# Reshaping an antibody against a winged helix-turn-helix regulator

The surface this antibody covers is largely a patchwork of charges. A loop carrying two neighboring glutamates lies among several lysines, with a few hydrophobic side chains offering places to pack. It belongs to a winged helix-turn-helix transcriptional regulator from Nitrososphaerota.

Target: MQSLERGRFIENDDQKNGLLNVLADDYCRQIINQIMEEKKSAVQISQQTGIPPSTVYRKIMIMSNLKLLKTSGIISQEGKKIFLYQSKIKSVNAKFECGFINMEIIPNSFTSNL

Starting antibody Fv: VH: EVKLLESGPGLVQPSQTLSLTCTVSGFSLTVFKVSWVRQPPGKGLEWIAAINQDGEQGYNSALKSRLSINRDTSKSQVFLKMNSLQTEDTAIYFCTRIAILQPKSYWGPGTMVTVSS VL: DIQMTQSPPSLSASLGDKVTITCQASQDVRRFVAWYQQKPGKAPRQLIRYASKLSLGTPSRFSGSGSGRDFSFSISNVASEDIASYYCLQALYGYTFGAGTKLEIK

Folding the sequences together gives this model.
């Protein structure tokens, strides 16, 4: 018996193309890998990947606009708000057939909503 | 240093409700997911529940109707409740921070729960 | 729900042997598989993550392989400290452990 409680298919072409562009981008893949199992700030991501902070912020903005990231906030010891990011996606399966992309997402949560 | 420590009642009677606490240190519950795994004596490991970084709950489908997982992030505690206990629920209960993509997973030492009249 | 069918349920080996344990998932779990060692009275210890990567502190004589539905775990040069039960875990669709394999040394 198959459990697909977390799987969902993407039907919107603009979202498919956006996700494909994200997956083709090496920096985006490195960022997603850093924040799959642990929430991290952009500074932590930059430190752990070696990606320049400005680049991390731009990639986070792109992925956030595509609804691929969860954002939450904490208050630092100095009282500053620090944003933490986590991937909403765990795995993507893409199939090209007859000029079409069929795309399935396994979400990184107990709900299947993105 | 990351640590997880389970605490519970030890001996309980059938039909009662089990209440377990996992106290964590060295990490924040808002940053990492925590799971409960049990092991009946002489038997294998069974994942039973988890609570993710945003407080979203996940349950083993076979046990879901009897389970509740909650947390208090300010106290670094995760709570598991299981109602309608049976003798088959006798097991060691572990809390754990399972990782597939990170280099290390962390487990508590487990707490024995015996369900007996 | 995903089933993880682990074999064999028990295994007897001589010191220095190579042993192999398998798990088959009821559906494609990609590479989201880990392998655990558990000694009597102790918490499980993760040895292999993401099908084939050594977890921190795992000796190199342990290895894992596979993707999709079929996964293998091997111990080369079996030593007396390897007496334990071993479990696979799939982590793509929730979590499912295999039933376990007891390793004994002759």
């Amino acid at each position: 018996m198959q459990s697909l409680e977390r799987g969902r298919f993407i039907e919107n072409d603009d979202q498919k193309n956006g996700l494909l562009n994200v997956l083709a981008d090496d920096y985006c893949r490195q960022i997603i890998n850093q924040i799959m199992e642990e929430k991290k700030s952009a500074v932590q991501i930059s430190q752990q990947t070696g990606i320049p902070p400005s680049t991390v912020y731009r990639k986070i903005m792109i992925m956030s606009n595509l609804k691929l990231l969860k954002t939450s906030g904490i208050i630092s010891q100095e009282g500053k708000k620090i944003f933490l990011y986590q991937s909403k996606i765990k795995s993507v399966n893409a199939k090209f057939e007859c000029g079409f992309i069929n795309m399935e997402i396994i979400p990184n949560s107990f709900t299947s909503n993105l | 240093e990351v640590k997880l420590l389970e605490s519970g009642p030890g001996l309980v009677q059938p039909s009662q409700t089990l209440s377990l606490t996992c106290t964590v240190s060295g990490f924040s519950l808002t940053v990492f997911k925590v799971s409960w795994v049990r092991q009946p004596p002489g038997k294998g490991l069974e994942w039973i529940a988890a609570i993710n970084q945003d407080g979203e709950q996940g349950y083993n489908s076979a046990l879901k109707s009897r389970l509740s997982i909650n947390r208090d992030t300010s106290k670094s505690q995760v709570f598991l409740k299981m109602n309608s206990l049976q003798t088959e629920d006798t097991a060691i209960y572990f809390c754990t921070r399972i990782a597939i993509l990170q280099p290390k997973s962390y487990w508590g030492p487990g707490t024995m729960v015996t369900v007996s009249s | 729900d995903i089933q993880m069918t682990q074999s064999p349920p028990s295994l007897s080996a001589s010191l220095g042997d190579k042993v192999t344990i398998t798990c088959q998932a009821s559906q494609d779990v990609r590479r989201f598989v880990a392998w655990y060692q558990q000694k009597p009275g102790k918490a499980p210890r993760q040895l292999i993550r993401y099908a084939s990567k050594l977890s921190l502190g795992t000796p190199s004589r342990f290895s894992g392989s596979g993707s999709g539905r079929d996964f293998s775990f091997s111990i080369s040069n079996v030593a007396s400290e390897d007496i334990a039960s071993y479990y696979c875990l799939q982590a793509l669709y929730g979590y499912t452990f295999g039933a376990g394999t007891k390793l004994e040394i002759k």

Every structure and binding effect here is computed, not measured. H: and L: mark the antibody's heavy and light chains, unprefixed residues are the target's, and numbering runs sequentially along each chain. Each round modifies the incumbent, the best design so far.

## Round 1: L:Arg30→Gln

The L:Arg30→Gln replacement sharply decreases predicted affinity. In CDR-L1, the arginine hydrogen-bonds to Ser91. Glutamine can also form hydrogen bonds, but this variant cannot be placed reliably on the target, suggesting that arginine's reach or charge matters.

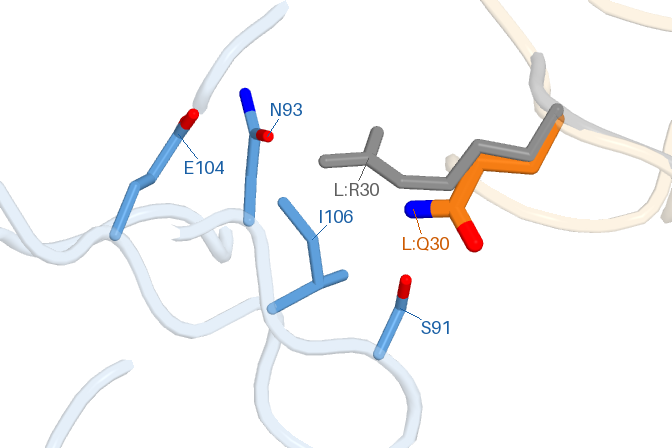
L:Arg30→Gln overlaid on the incumbent's pose, with the old side chain gray, the new one orange, and target residues Ser91, Asn93, Glu104 and Ile106 blue. These views use one predicted model apiece and draw its polar contacts as dashes; only those that persist from model to model count as bonds in the text.

## Round 2: H:Thr30→Asp/H:Asn52→Tyr/H:Ile100→Tyr

The binder carrying H:Thr30→Asp/H:Asn52→Tyr/H:Ile100→Tyr is predicted to fall far short of the incumbent. Originally, H:Thr30 grazes Lys39, H:Asn52 rests against Phe110, and the H:Ile100 backbone bonds to Glu37. Two bulky tyrosines might crowd the interface, but no dependable structure emerges to show it.

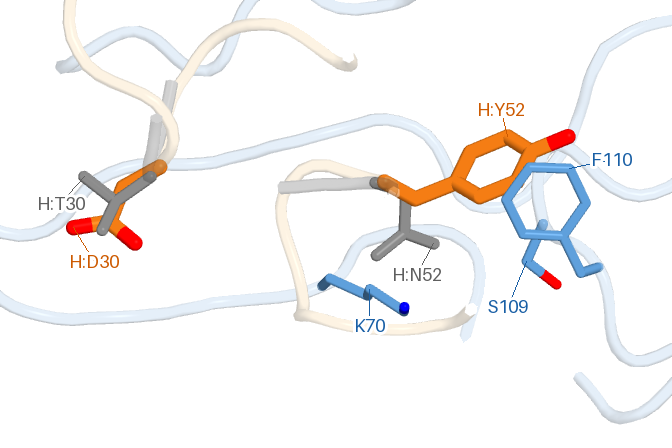
H:Asn52→Tyr/H:Thr30→Asp overlaid on the incumbent's pose, with Lys70, Ser109 and Phe110.

## Round 3: H:Gln53→Phe

The H:Gln53→Phe variant is modelled to bind much more weakly. This CDR-H2 glutamine lies against Lys39 and hydrogen-bonds to Gln86 and the Glu37 backbone. A phenyl ring can make neither bond, which may be why the variant finds no convincing fit.

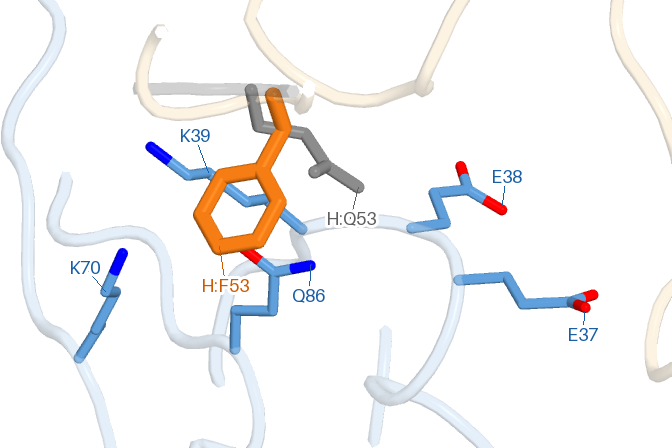
H:Gln53→Phe overlaid on the incumbent's pose, with Glu37, Lys39 and Gln86.

## Round 4: L:Tyr93→Arg

With L:Tyr93→Arg, the binder is expected to bind far less tightly. The CDR-L3 tyrosine leans on Ile106, a hydrophobic partner that probably suits a ring better than a charge. Where the arginine would sit is uncertain, and the starting design remains the incumbent.

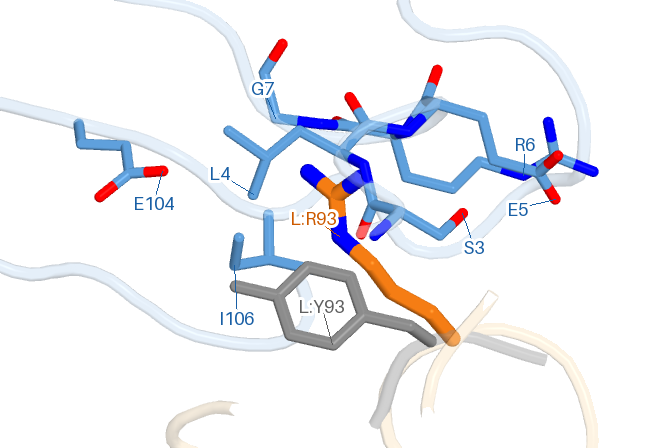
L:Tyr93→Arg overlaid on the incumbent's pose, with Glu5, Arg6 and Ile106.

## Round 5: H:Val31→Gln/H:Ile100→His/H:Gln102→Lys

Together, H:Val31→Gln/H:Ile100→His/H:Gln102→Lys increase predicted affinity, and all three carry forward. In CDR-H1, H:Gln31 gives up valine's packing against Glu38 but keeps the backbone bond to Lys39. Its longer, polar side chain adds hydrogen bonds to Gln44 and the Lys39 backbone.

In CDR-H3, H:Lys102 turns a hydrogen bond with Glu38 into a salt bridge and packs against both glutamates, although it approaches the like-charged Lys40. H:His100 adds packing and a side-chain hydrogen bond to Glu37.

The antibody also shifts. H:Glu56 pairs with Lys70 and L:Gln27 reaches Glu5, while H:Gln53 loses Gln86 and H:Glu56 loses contacts with Ser109 and Phe110. A better polar match to the glutamate loop plausibly helps, but no single replacement can take the credit.

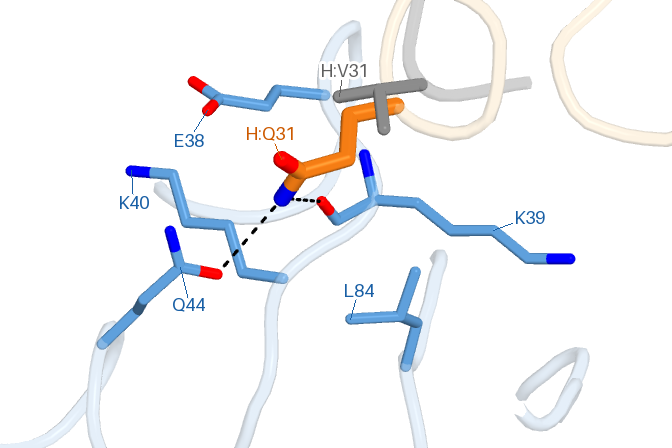
H:Val31→Gln, with Glu38, Lys39 and Gln44.

## Round 6: H:His100→Ile

Carrying H:His100→Ile, the binder outperforms the incumbent in predicted binding. Restoring isoleucine keeps the backbone bond to Glu37 but removes histidine's extra contacts, and H:Lys102 stops packing against that glutamate.

These losses do not explain the gain, but they show that a residue making more contacts need not be the better choice. The new incumbent keeps H:Gln31 and H:Lys102 alongside the original H:Ile100.

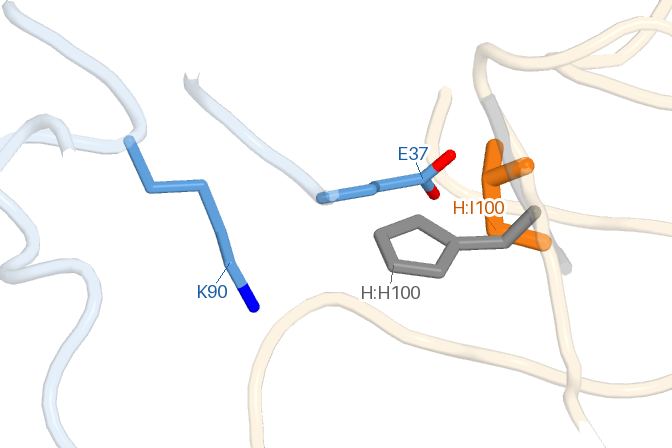
H:His100→Ile, with Glu37 and Lys90.

## Round 7: H:Lys33→Gln/H:Glu56→Val/L:Gly94→Glu

The H:Lys33→Gln/H:Glu56→Val/L:Gly94→Glu variant is computed to bind much more weakly. H:Gln33 still meets Phe110, and L:Glu94, like the glycine, has no lasting partner. Valine, however, cannot keep the salt bridge to Lys70, a likely cost. The antibody also moves, breaking H:Gln31's bond to Gln44 and its backbone pairing with Lys39.

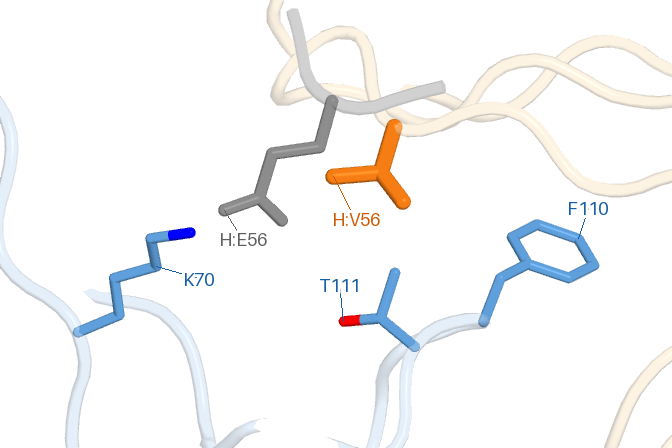
H:Glu56→Val, with Lys70, Phe110 and Thr111.

## Round 8: H:Gly58→Phe/H:Ile100→Lys/L:Gln27→Tyr

With H:Gly58→Phe/H:Ile100→Lys/L:Gln27→Tyr, much looser binding is expected. In the incumbent, H:Gly58 skims Phe110, the H:Ile100 backbone holds Glu37, and L:Gln27 bonds to the Glu5 backbone. Added bulk or charge could disturb these sites, but the variant's placement is too uncertain to say.

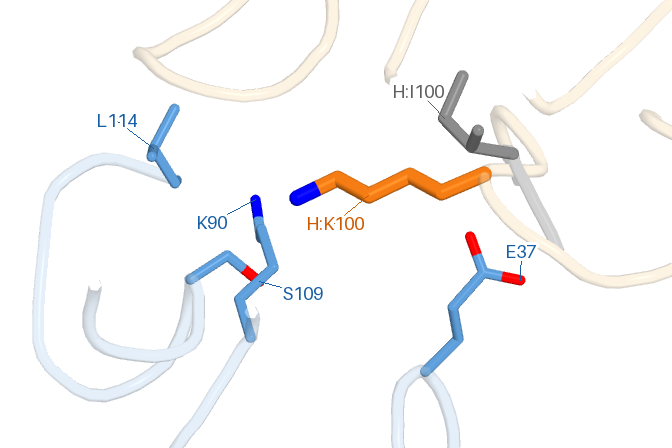
H:Ile100→Lys, with Glu37 and Lys90.

## Round 9: H:Phe32→Arg/L:Arg30→Lys/L:Leu92→Phe

The H:Phe32→Arg/L:Arg30→Lys/L:Leu92→Phe combination decreases predicted affinity. H:Arg32 stays against Glu38 and adds Glu37, while L:Phe92 keeps Lys90 and Ile106 and adds Glu5. But L:Lys30 drops the salt bridge that arginine now makes with Glu104, and H:Lys102 loses its bridge to Glu38. The broken charge pairs may outweigh the new packing.

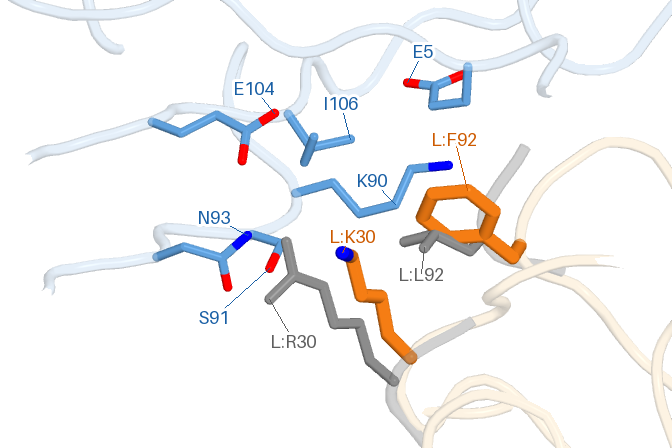
L:Leu92→Phe/L:Arg30→Lys, with Glu5, Lys90, Glu104 and Ile106.

## Round 10: L:Tyr95→Glu

The binder carrying L:Tyr95→Glu roughly matches the incumbent in predicted binding. Neither side chain at this CDR-L3 position consistently touches the target, which probably explains the tolerance. The tyrosine stays.

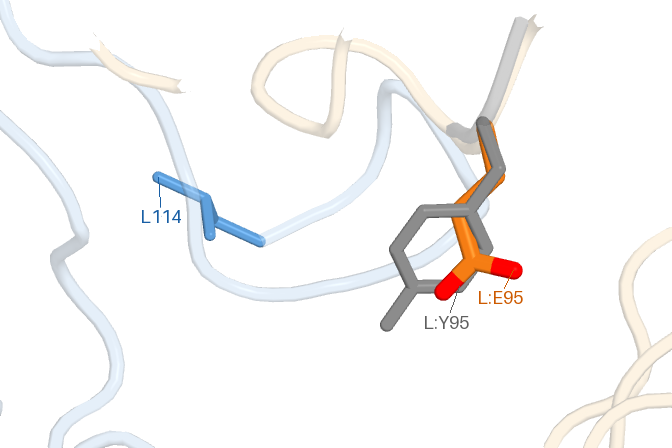
L:Tyr95→Glu, with Leu114.

## Round 11: L:Tyr93→Trp

The L:Tyr93→Trp variant is modelled to bind about as strongly as the incumbent. Tyrosine by now lies against Glu5, Arg6 and Ile106, and tryptophan covers the same residues. Either aromatic face seems sufficient, and the replacement is not kept.

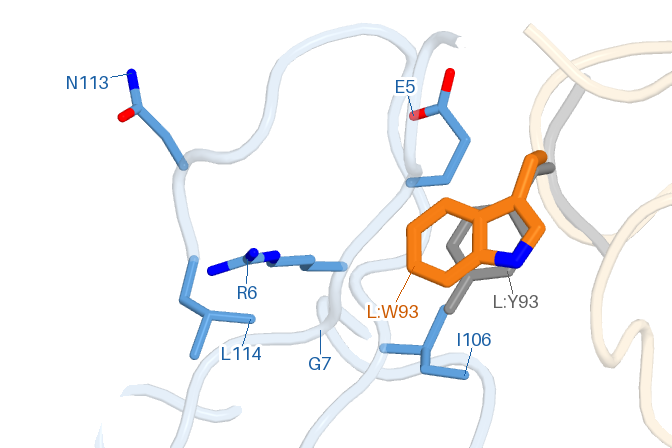
L:Tyr93→Trp, with Glu5, Arg6 and Ile106.

## Round 12: H:Lys33→Gln/H:Asp54→Ser/L:Tyr93→Arg

With H:Lys33→Gln/H:Asp54→Ser/L:Tyr93→Arg, the binder is expected to bind less tightly. H:Gln33 preserves the Phe110 contact, but H:Ser54 trades salt bridges with Lys39 and Lys70 for a hydrogen bond to Lys39. L:Arg93 bonds to the backbone of Glu5 and Arg6 but leaves Ile106, and other light-chain contacts with Glu5 fall away. Either trade could be responsible.

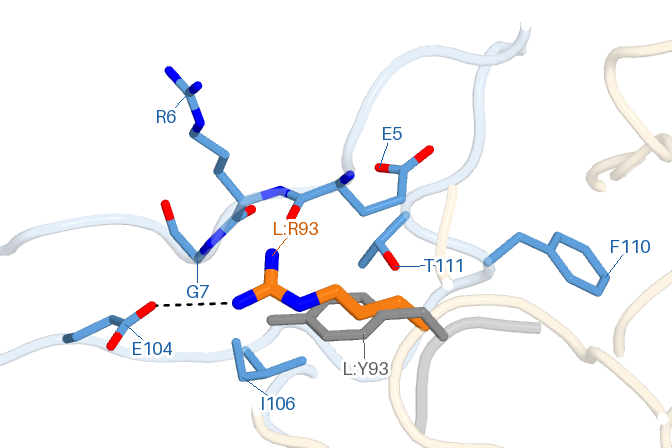
L:Tyr93→Arg, with Glu5, Arg6 and Ile106.

## Round 13: H:Asp54→Tyr

On its own, H:Asp54→Tyr greatly decreases predicted affinity. The new CDR-H2 ring packs against Lys39, Lys70 and Phe110 and hydrogen-bonds to Gln86, but aspartate's salt bridges to the lysines disappear. Extra packing appears to be a poor substitute for negative charge here.

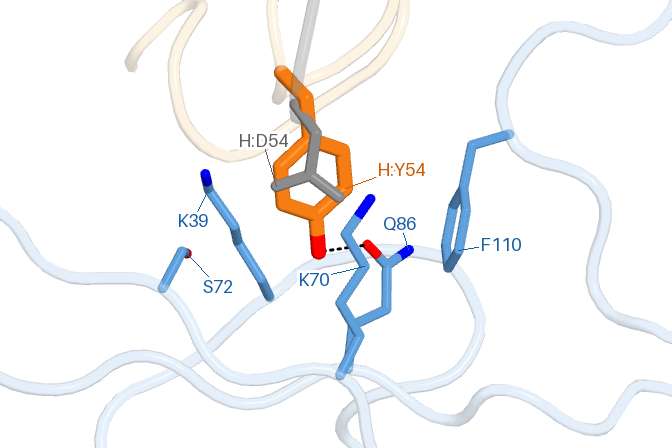
H:Asp54→Tyr, with Lys39, Lys70, Gln86 and Phe110.

## Round 14: H:Asp54→Leu/H:Tyr59→Gly/L:Phe32→His

Carrying H:Asp54→Leu/H:Tyr59→Gly/L:Phe32→His, the binder is predicted to underperform the incumbent by a wide margin. Beforehand, H:Tyr59 brushes Ser112 and L:Phe32 rests on Lys90. Leucine cannot supply aspartate's salt bridges, a plausible cause, though three changes and no trustworthy structure leave the question open.

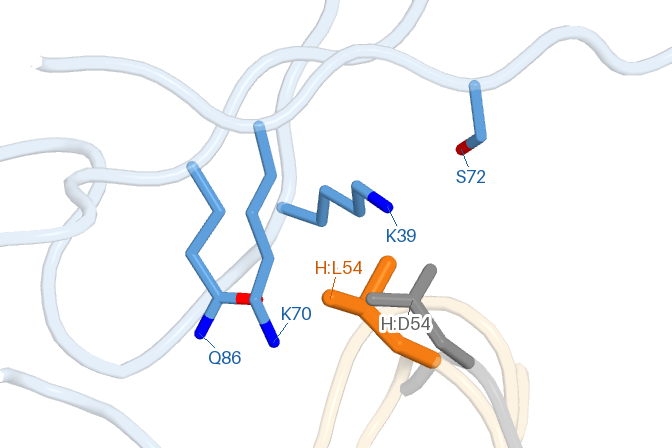
H:Asp54→Leu overlaid on the incumbent's pose, with Lys39 and Lys70.

## Round 15: H:Phe32→Tyr/H:Gln57→Tyr/H:Leu101→Phe

The H:Phe32→Tyr/H:Gln57→Tyr/H:Leu101→Phe variant is computed to bind far more weakly. H:Tyr32 adds a hydrogen bond to Glu38, H:Tyr57 remains peripheral, and H:Phe101 keeps leucine's contacts with Met36 and Glu37. H:Gln31 does lose Gln44, but the contacts do not readily explain so large a drop.

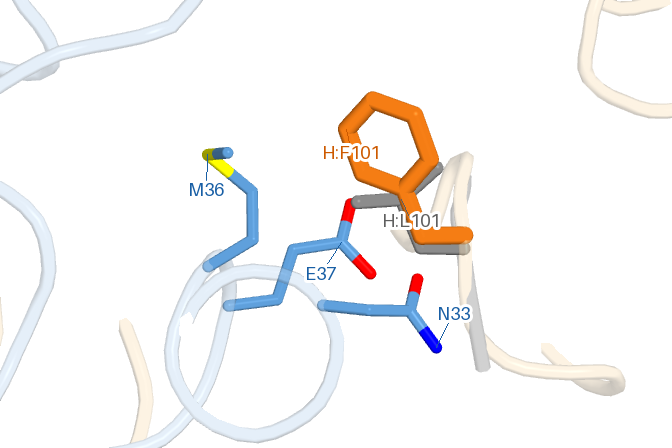
H:Leu101→Phe, with Asn33, Met36 and Glu37.

## Round 16: H:Leu101→Ser/L:Arg30→Gly/L:Val33→Leu

With H:Leu101→Ser/L:Arg30→Gly/L:Val33→Leu, weaker binding is expected. Serine gains a hydrogen bond to Glu37 but gives up leucine's packing against Met36 and Glu37. Glycine removes the Glu104 salt bridge, while L:Leu33, like valine, makes no stable target contact. Both losses could contribute.

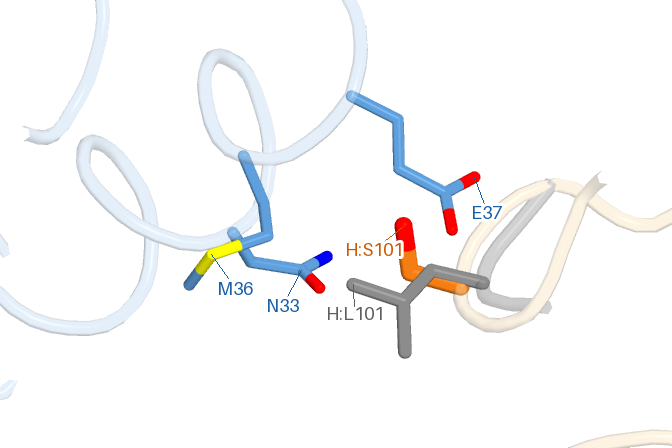
H:Leu101→Ser, with Asn33, Met36 and Glu37.

## Round 17: H:Glu56→Arg

The H:Glu56→Arg replacement steeply decreases predicted affinity. Where the CDR-H2 glutamate pairs with Lys70, arginine puts two positive charges together, presumably turning attraction into repulsion. L:Asp1 and L:Ile2 also lose touch with Glu5.

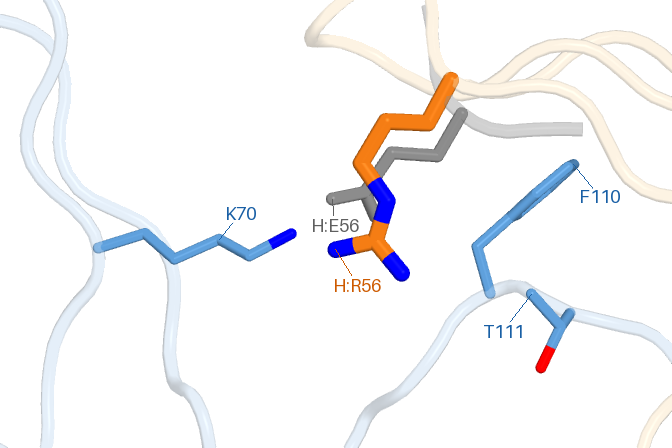
H:Glu56→Arg, with Lys70, Phe110 and Thr111.

## Round 18: H:Phe32→Asn

The binder carrying H:Phe32→Asn falls far behind the incumbent in predicted binding. Both CDR-H1 side chains pack against Glu38, so the contacts give little explanation. The phenyl ring may fill this space or support the loop in a way asparagine cannot.

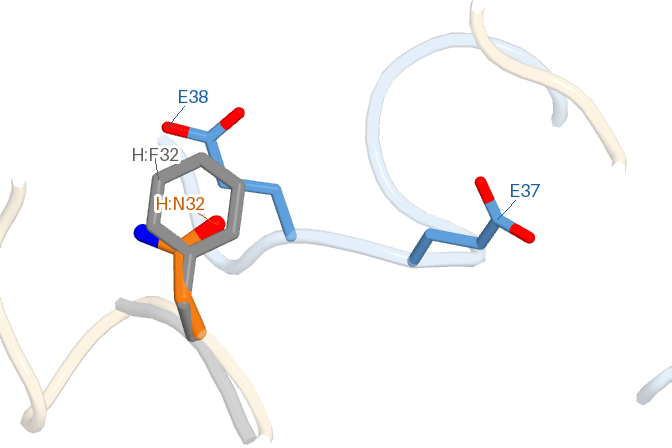
H:Phe32→Asn, with Glu37 and Glu38.

## What this target wants

The best design is the one from round 6. It differs from the start only by H:Val31→Gln/H:Gln102→Lys, yet is predicted to bind far better, with a confidently modelled interface.

Final design: VH: EVKLLESGPGLVQPSQTLSLTCTVSGFSLTQFKVSWVRQPPGKGLEWIAAINQDGEQGYNSALKSRLSINRDTSKSQVFLKMNSLQTEDTAIYFCTRIAILKPKSYWGPGTMVTVSS VL: DIQMTQSPPSLSASLGDKVTITCQASQDVRRFVAWYQQKPGKAPRQLIRYASKLSLGTPSRFSGSGSGRDFSFSISNVASEDIASYYCLQALYGYTFGAGTKLEIK

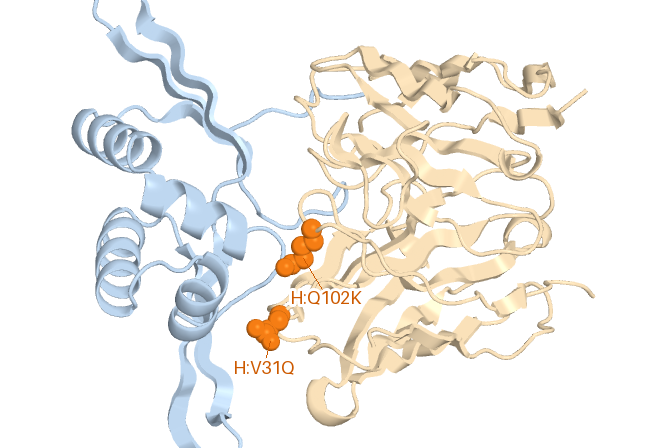
The final complex, with the target pale blue, the binder pale orange, and H:Gln31 and H:Lys102 as orange spheres.

The predictions favor matching charge patch by patch. Acidic H:Asp54 and H:Glu56 meet the Lys39 and Lys70 patch, while basic H:Lys102 and L:Arg30 meet Glu38 and Glu104, respectively. Polar H:Gln31 reaches Gln44 and the Lys39 backbone, though its benefit is never separated from that of H:Lys102. The CDR-H3 backbone holds Glu37, with isoleucine preferred to histidine at H:100.

Around these polar anchors, the predictions favor phenylalanine at H:32 and an aromatic ring at L:93. The best design also retains H:Leu101 against Met36, and L:Phe32 and L:Leu92 against Lys90, though none is tested alone. The changes to avoid, by these predictions, are neutralizing or reversing the CDR-H2 acids, replacing polar H:Gln53 with a hydrophobic ring, and shortening L:Arg30.